Researcher: This site on the Streptomyces killer toxin-like beta/gamma crystallin domain-containing protein mixes acidic and basic side chains with threonines and a tryptophan, spread over strands and loops. How does a nanobody complement such a varied surface?

The target sequence is: MNRSLKRVLVTAAATGALTAALPLSTAMAINQTGCGDRTDLVKITYNNGSSSVCFANAGAVNVSYSGVIRVTSGNNRLRFVSNGQTYSMEKWASKRIIDGTPHTITRLRIL

The starting nanobody is: EVQLQASGGGLVQAGGSLRLSCAASRSISSFYAMGWYRQAPGKQRELVASISSSGRTNYPDSVKGRFAISRDNAENTVYLQMNSLKPEDTAVYYCNTETRRGNDFWGQGTQVTVSS

Predicted starting complex, target first:
């Protein structure tokens, strides 16, 4: 078998792997932002409803938000840790925290 | 406290259209967001359209291009125009409003049935 056959296989594999490994959405790490009038972001409503914070872009971050009453996912799939328990959310979902105990979110991952 | 009254559901043939209305008992201009959700038997309730206080809209891919949400602040009413209806759009449709403090209010549902 010739070197040209090995070159074609190596080139095709390298091209395919590089193409599959370059997600355009990873130009920014997960970032905290103000919510404004946006409803397509990940939103955490905390401090018993008096505060909110929003997040964009895929990635994970350690956080500390107490008195959490609601998490909304917007156009994102996510996982978060609240009181040591991991929750998963699909896009366009809302989870209310109504179990009678105060909740603190300590980690958030946008997928 | 706000009361929401949804109406406009019914039976329609596939490819047809319906317009849902949600009348609120007080001003809707101060709410953070209003929206339409649906729930089919055995499924979780899902968002189909939302509109913010500034008029920004969002749709999941399943209805984008077919459904349009709008609101009339003077009439305290939110609308859902549903076009190109499919049997999988069959569900009970609920309107909802969200306050800036993260509380929400729900209307009673209105049944939409799309026959093939």
């Amino acid at each position: 078998m010739n070197r040209s056959l090995k070159r074609v296989l190596v080139t095709a594999a390298a091209t395919g792997a590089l193409t599959a490994a370059l997600p355009l959405s990873t130009a920014m790490a997960i970032n905290q932002t103000g919510c404004g009038d946006r409803t397509d972001l990940v939103k955490i409503t905390y401090n018993n409803g008096s505060s909110s914070v929003c997040f964009a872009n895929a990635g994970a971050v350690n956080v500390s938000y107490s008195g959490v009453i609601r998490v909304t996912s917007g156009n994102n799939r996510l996982r978060f840790v609240s009181n040591g328990q991991t929750y998963s959310m699909e896009k366009w979902a809302s989870k209310r925290i109504i179990d009678g105990t105060p909740h603190t979110i300590t980690r958030l991952r946008i997928l | 406290e706000v009361q929401l009254q949804a109406s406009g559901g019914g039976l329609v043939q596939a490819g047809g259209s319906l317009r849902l209305s949600c009348a609120a008992s007080r001003s809707i201009s101060s709410f953070y967001a209003m929206g339409w959700y649906r729930q089919a038997p055995g499924k979780q309730r899902e968002l189909v359209a939302s509109i913010s206080s500034s008029g920004r809209t969002n749709y999941p891919d399943s209805v984008k291009g077919r459904f349009a949400i709008s609101r009339d602040n003077a009439e305290n009413t939110v609308y859902l125009q549903m076009n190109s209806l499919k049997p999988e759009d069959t569900a009970v449709y609920y309107c909802n409003t969200e306050t800036r403090r993260g509380n929400d209010f729900w209307g009673q549902g209105t049944q939409v049935t799309v026959s093939s």

Modeller: The structures and effects here come from a structural model, so they are plausible predictions that remain unverified. Numbering is sequential along each chain, without an antibody scheme. Each round is compared with the template, the best design so far, and only improvements are carried forward.

Researcher: Tell me what Ser29→Leu/Asn58→Met does to affinity.

Modeller: It lowers predicted affinity sharply, leaving no reliable binding arrangement. Ser29 in CDR1 has no steady contact, whereas Asn58 in CDR2 hydrogen-bonds to target Thr39 and rests against target Trp92. Losing that bond is a plausible cause, but this round cannot separate the changes.

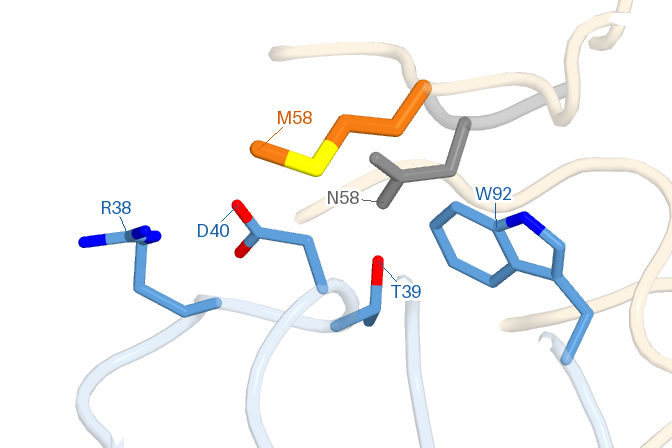
Asn58→Met near target Arg38, Thr39, Asp40 and Trp92, with the old side chain gray, the new one orange and target residues blue. Throughout, dashed lines are the polar contacts of just the one model drawn; the text goes by what most predictions agree on, which may be fewer bonds.

Researcher: Is it true that Asn58→Tyr would leave binding unaffected?

Modeller: No, predicted binding drops steeply. A ring might seem a good partner for target Trp92, but tyrosine probably cannot reproduce the short amide's bond to target Thr39.

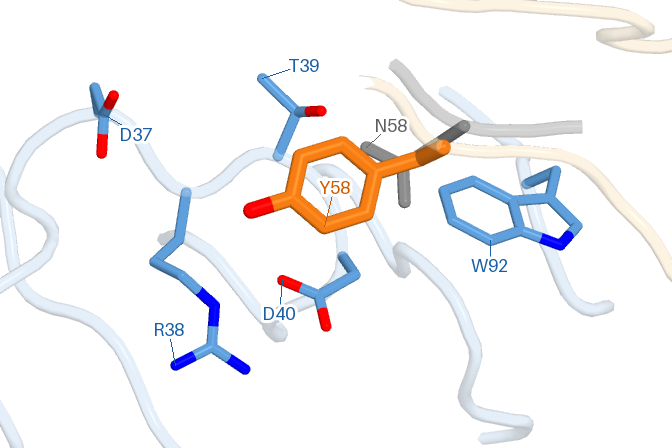
Asn58→Tyr near target Asp37, Thr39 and Trp92.

Researcher: True or false: Ser52→Lys/Arg101→Leu would favor binding.

Modeller: False; it strongly disfavors predicted binding. Ser52 in CDR2 hydrogen-bonds to target Asp37. Arg101 in CDR3 bonds to the backbone of target Asn48 and lies along target Gly49 and Ser50. Lysine may be too long despite its suitable charge, and leucine's side chain cannot hydrogen-bond. Either could be responsible.

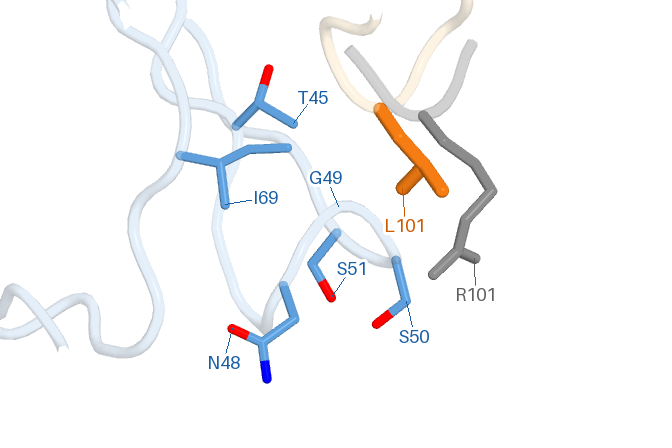
Arg101→Leu, overlaid on the template's pose, near target Asn48, Gly49 and Ser50.

Researcher: Judge Asn58→Met alone: does binding drop?

Modeller: Yes, it drops heavily in the prediction, so this change is damaging without Ser29→Leu. Like tyrosine, methionine offers nonpolar surface to target Trp92, which apparently cannot replace the amide's bond to target Thr39.

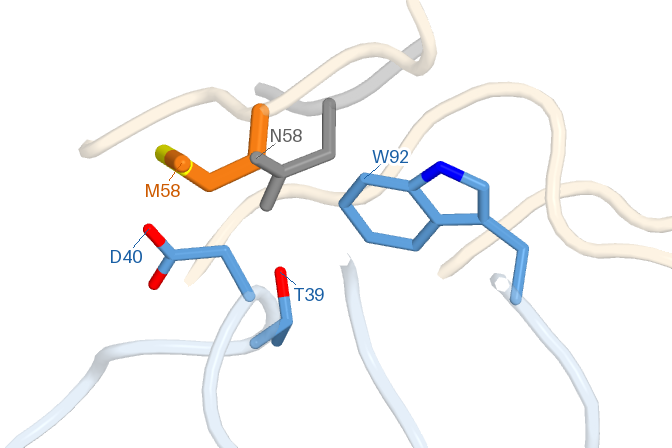
Asn58→Met near target Thr39, Asp40 and Trp92.

Researcher: Is Tyr59→Gly/Arg101→Trp an improvement or a regression?

Modeller: A large predicted regression, with no dependable complex. Tyr59 in CDR2 only grazes target Trp92, but glycine may loosen the nanobody's backbone. Tryptophan may also fit poorly where Arg101 reaches target Asn48. The individual effects are unresolved.

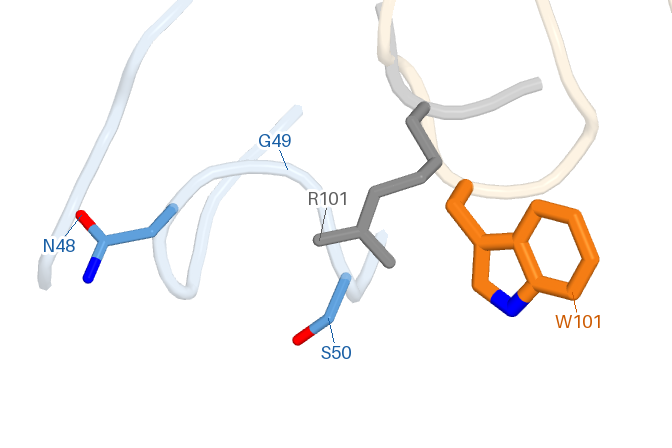
Arg101→Trp near target Asn48, Gly49 and Ser50.

Researcher: What does Ala33→Gln do to affinity?

Modeller: It lowers modelled affinity greatly. Ala33 in CDR1 just brushes target Thr39, and the variant has no trustworthy placement. I infer that there is little room for a longer side chain.

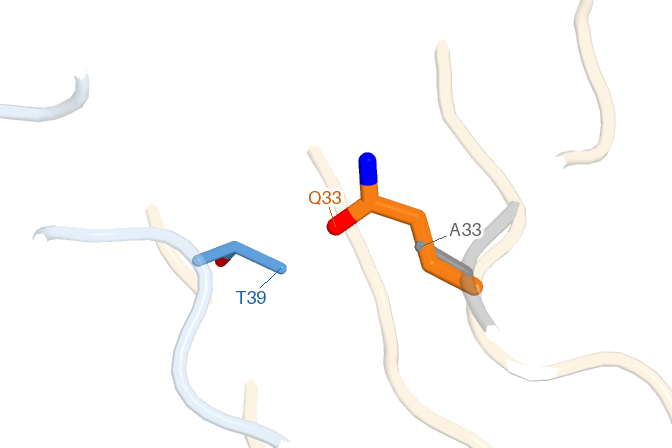
Ala33→Gln beside target Thr39.

Researcher: Would Tyr32→Asp leave binding unaffected?

Modeller: No, computed binding falls a long way. Tyr32 in CDR1 lies against target Thr39 and Lys43, and hydrogen-bonds to that lysine and the backbone of target Arg38. Aspartate could attract the lysine in principle, but probably lacks the ring's reach and surface.

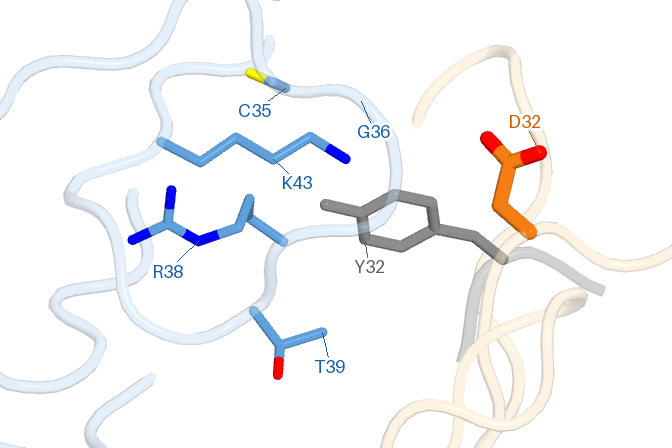
Tyr32→Asp near target Arg38, Thr39 and Lys43.

Researcher: True or false: Tyr32→His/Asp104→Tyr would favor binding.

Modeller: False; predicted binding is far weaker. Histidine puts a smaller, more polar ring beside target Thr39 and Lys43, while tyrosine removes the charge that Asp104 in CDR3 uses for salt bridges with target Arg70 and Arg96. The loss cannot be pinned on either alone.

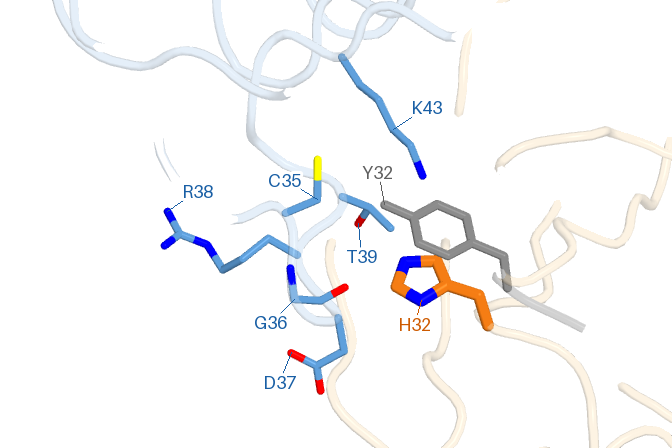
Tyr32→His near target Arg38, Thr39 and Lys43.

Researcher: Judge Tyr32→Leu: does binding drop?

Modeller: Yes, markedly, and the model finds no convincing fit. Leucine is hydrophobic, but has neither the flat face that meets target Thr39 and Lys43 nor the hydroxyl. Nonpolar character alone seems insufficient.

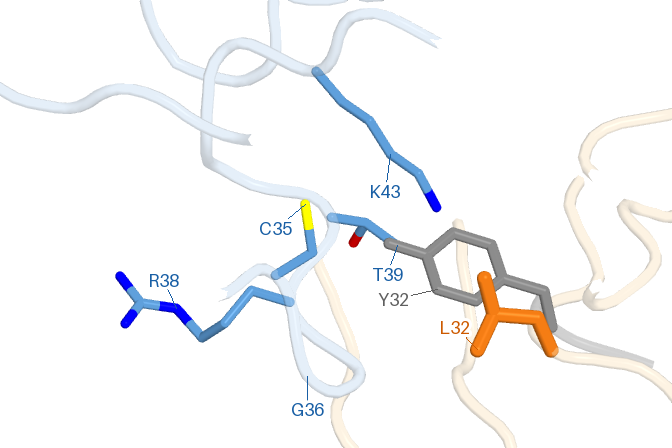
Tyr32→Leu near target Arg38, Thr39 and Lys43.

Researcher: Is Asp104→Tyr by itself an improvement or a regression?

Modeller: A severe predicted regression, even with Tyr32 intact. A bulky, neutral ring replaces the carboxylate facing target Arg70 and Arg96, suggesting that this basic patch needs an opposite charge.

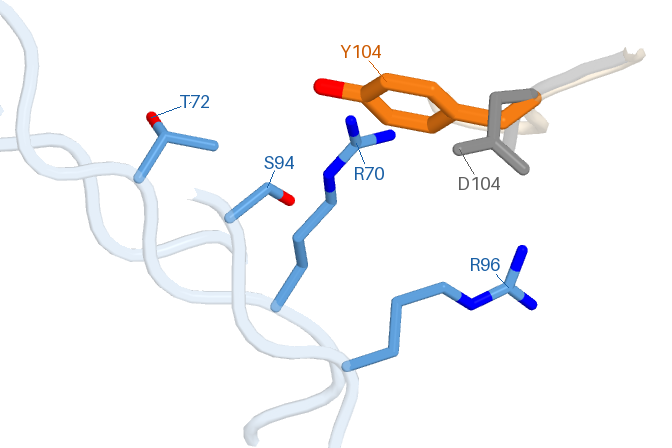
Asp104→Tyr, overlaid on the template's pose, near target Arg70 and Arg96.

Researcher: Tell me what Tyr32→Phe/Ser54→Arg does to affinity.

Modeller: It raises predicted affinity, and the pair enters the template. Phe32 gives up the hydroxyl's hydrogen bonds but lies against target Asp37 and Thr39. In CDR2, Arg54 trades serine's hydrogen bond to target Asp37 for close contact with it. The nanobody's Ser52 also settles against that aspartate, and its Glu98 gains a salt bridge with target Lys43.

Neither change earns the credit alone. Still, given the aspartate and leucine results, the ring at position 32 seems to matter more than its hydroxyl.

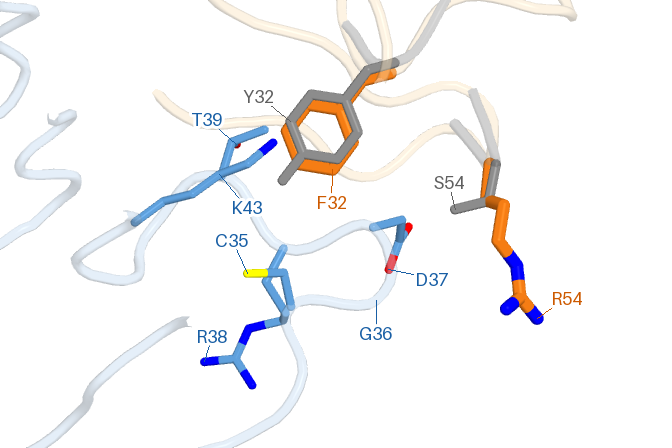
Tyr32→Phe/Ser54→Arg near target Asp37, Arg38, Thr39 and Lys43.

Researcher: Is it true that Arg101→Glu would leave binding unaffected?

Modeller: No, predicted binding drops. Arginine lies along target Gly49 and Ser50, whereas glutamate only skims target Thr45, Gly49 and Ile69. The shorter, acidic side chain appears to cover this surface less well.

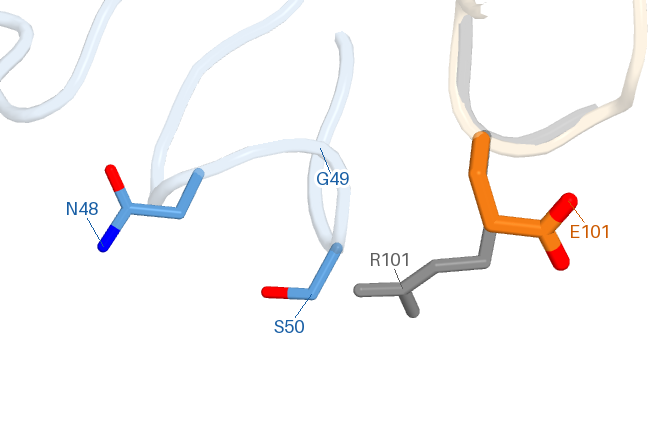
Arg101→Glu near target Asn48, Gly49 and Ser50.

Researcher: True or false: Arg54→His/Tyr59→Leu would favor binding.

Modeller: False; the prediction is much worse, with no settled arrangement. Histidine is shorter than Arg54 and mostly neutral, so it may suit target Asp37 less. Tyr59 has little contact with target Trp92 but could support the nanobody's own structure, so the cause stays open.

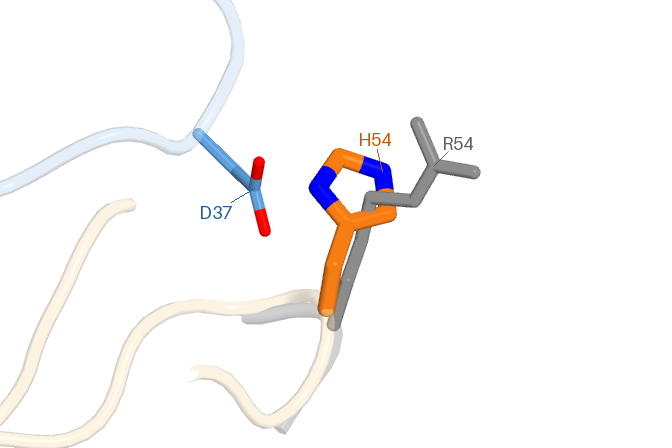
Arg54→His, overlaid on the template's pose, beside target Asp37.

Researcher: Judge Glu98→Met: does binding drop?

Modeller: No, it holds about steady in the prediction, and the template stays. Glu98 in CDR3 forms salt bridges with target Lys43 and Arg70. Methionine loses these but still leans on the arginine, suggesting that the charge here is dispensable.

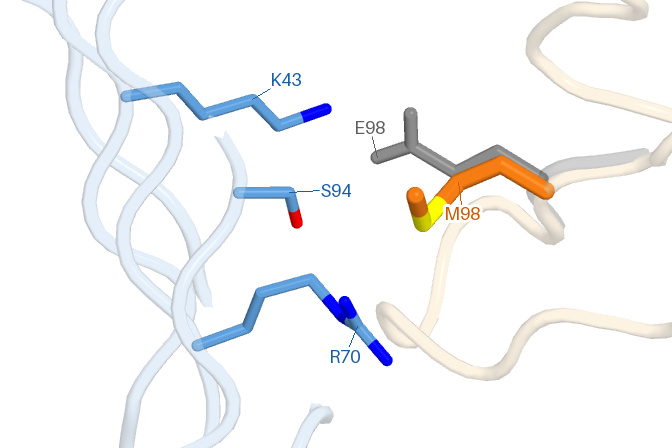
Glu98→Met near target Lys43, Arg70 and Ser94.

Researcher: Is Asp104→Thr an improvement or a regression?

Modeller: A large predicted regression. Threonine touches and hydrogen-bonds to target Arg70, but the salt bridges to it and target Arg96 disappear. The nanobody's Glu98 also loses its hold on that Arg70. As with tyrosine, a neutral residue seems unable to replace the carboxylate.

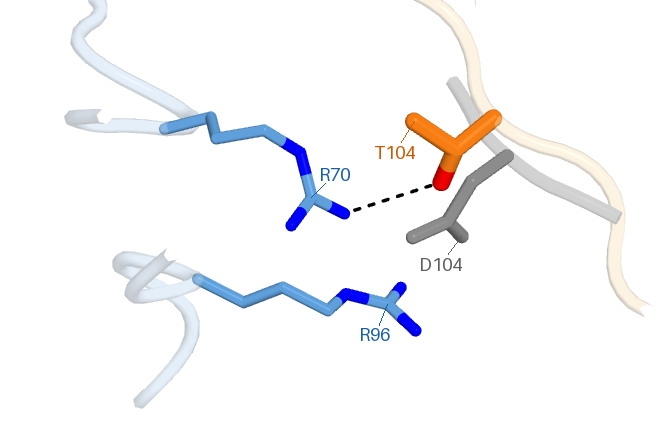
Asp104→Thr near target Arg70 and Arg96.

Researcher: What does Ala33→Gln do to affinity on the present template?

Modeller: It again lowers predicted affinity sharply. Alanine's light touch on target Thr39 gives way to an uncertain complex, consistent with crowding whether the neighboring residue is tyrosine or phenylalanine.

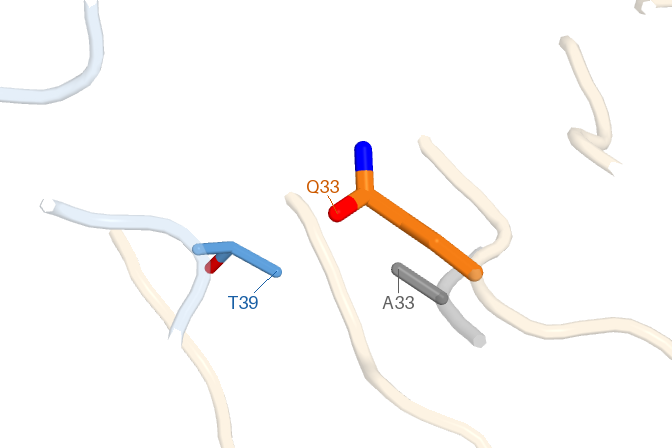
Ala33→Gln next to target Thr39.

Researcher: Would Glu98→Leu leave binding unaffected?

Modeller: No, predicted binding rises, and Leu98 joins the template. It gives up the salt bridges with target Lys43 and Arg70 while staying against the arginine. Methionine does likewise without a gain, so the contacts do not explain the difference. Perhaps the branched, less flexible leucine fits better.

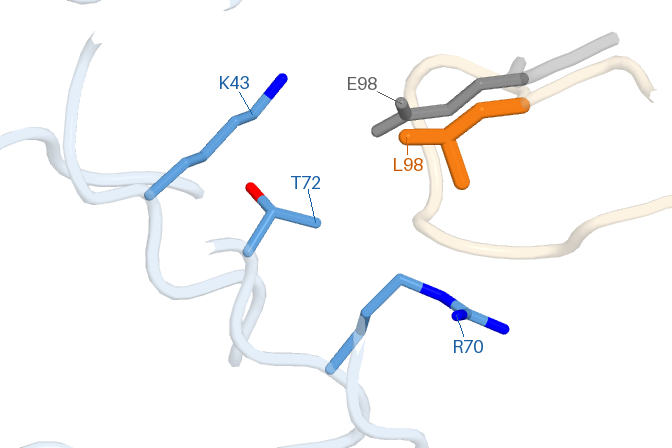
Glu98→Leu near target Lys43, Arg70 and Thr72.

Researcher: True or false: Arg101→Leu alone would favor binding.

Modeller: False; it strongly disfavors modelled binding. Here arginine bonds to the backbone of target Asn48 and runs along target Gly49 and Ser50, while the leucine variant cannot be placed reliably. Together with glutamate's result, this suggests a need for length and a hydrogen-bond donor.

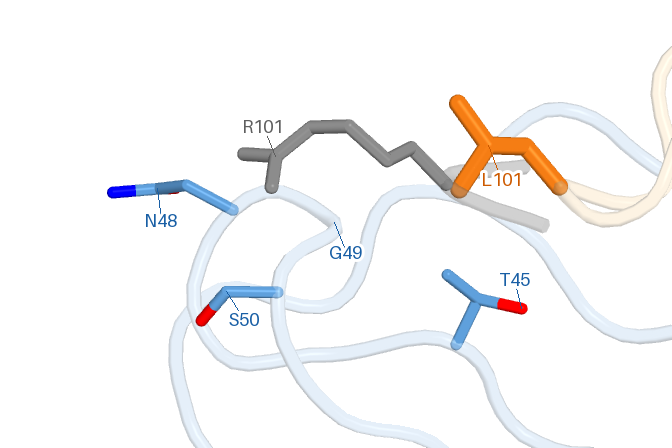
Arg101→Leu near target Thr45, Asn48, Gly49 and Ser50.

Researcher: Judge Ser50→Val in the nanobody: does binding drop?

Modeller: No, it climbs in the prediction, and the change is kept. This CDR2 serine scarcely reaches target Thr39, while valine sits snugly against it. A little extra nonpolar bulk probably fills a gap beside the threonine.

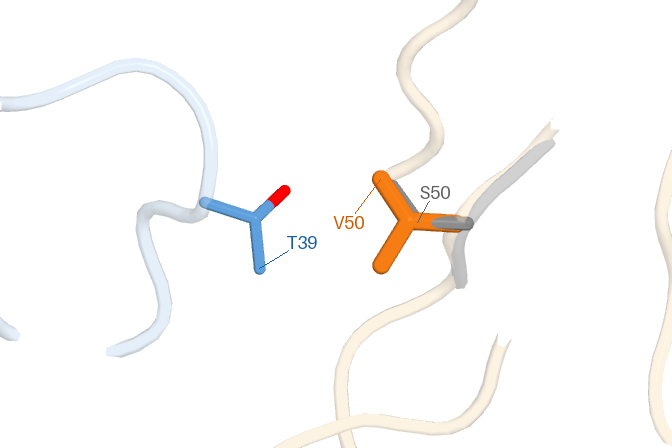
Nanobody Ser50→Val beside target Thr39.

Researcher: Which design is best overall?

Modeller: The one carrying Tyr32→Phe/Ser50→Val/Ser54→Arg/Glu98→Leu. Its computed binding is far better than the starting design's, and its interface is modelled with confidence.

Its sequence is: EVQLQASGGGLVQAGGSLRLSCAASRSISSFFAMGWYRQAPGKQRELVAVISSRGRTNYPDSVKGRFAISRDNAENTVYLQMNSLKPEDTAVYYCNTLTRRGNDFWGQGTQVTVSS

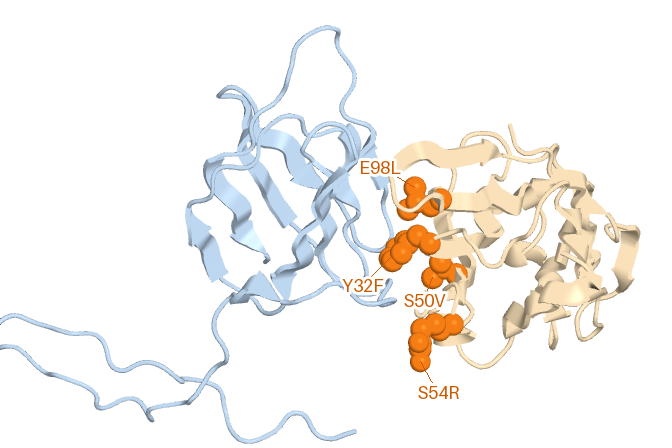
The whole final complex, with the target pale blue, the nanobody pale orange and side chains that differ from the start as orange spheres.

Researcher: So what does this target want from a binder?

Modeller: Around target Thr39, the predictions favor close, well-sized neighbors: a six-membered aromatic ring at nanobody position 32, a small Ala33, a compact Val50 and a hydrogen-bonding Asn58. That asparagine and framework Leu47 also rest against target Trp92. Target Asp37 is met by Ser52, Arg54 and a salt bridge from Arg56, though their separate contributions are untested.

At target Arg70, the predictions favor Leu98 for nonpolar contact and Asp104 for charge, alongside a backbone hydrogen bond from Gly102. Along target Asn48 to Ser50, they favor the long, hydrogen-bonding Arg101.

They disfavor aspartate or leucine at nanobody position 32, glutamine at 33, larger hydrophobic residues at 58, leucine or glutamate at 101, and neutral replacements at 104. Each salt bridge needs judging separately: beside the same target arginine, the acid at 98 is predicted to be replaceable, while the acid at 104 is costly to lose.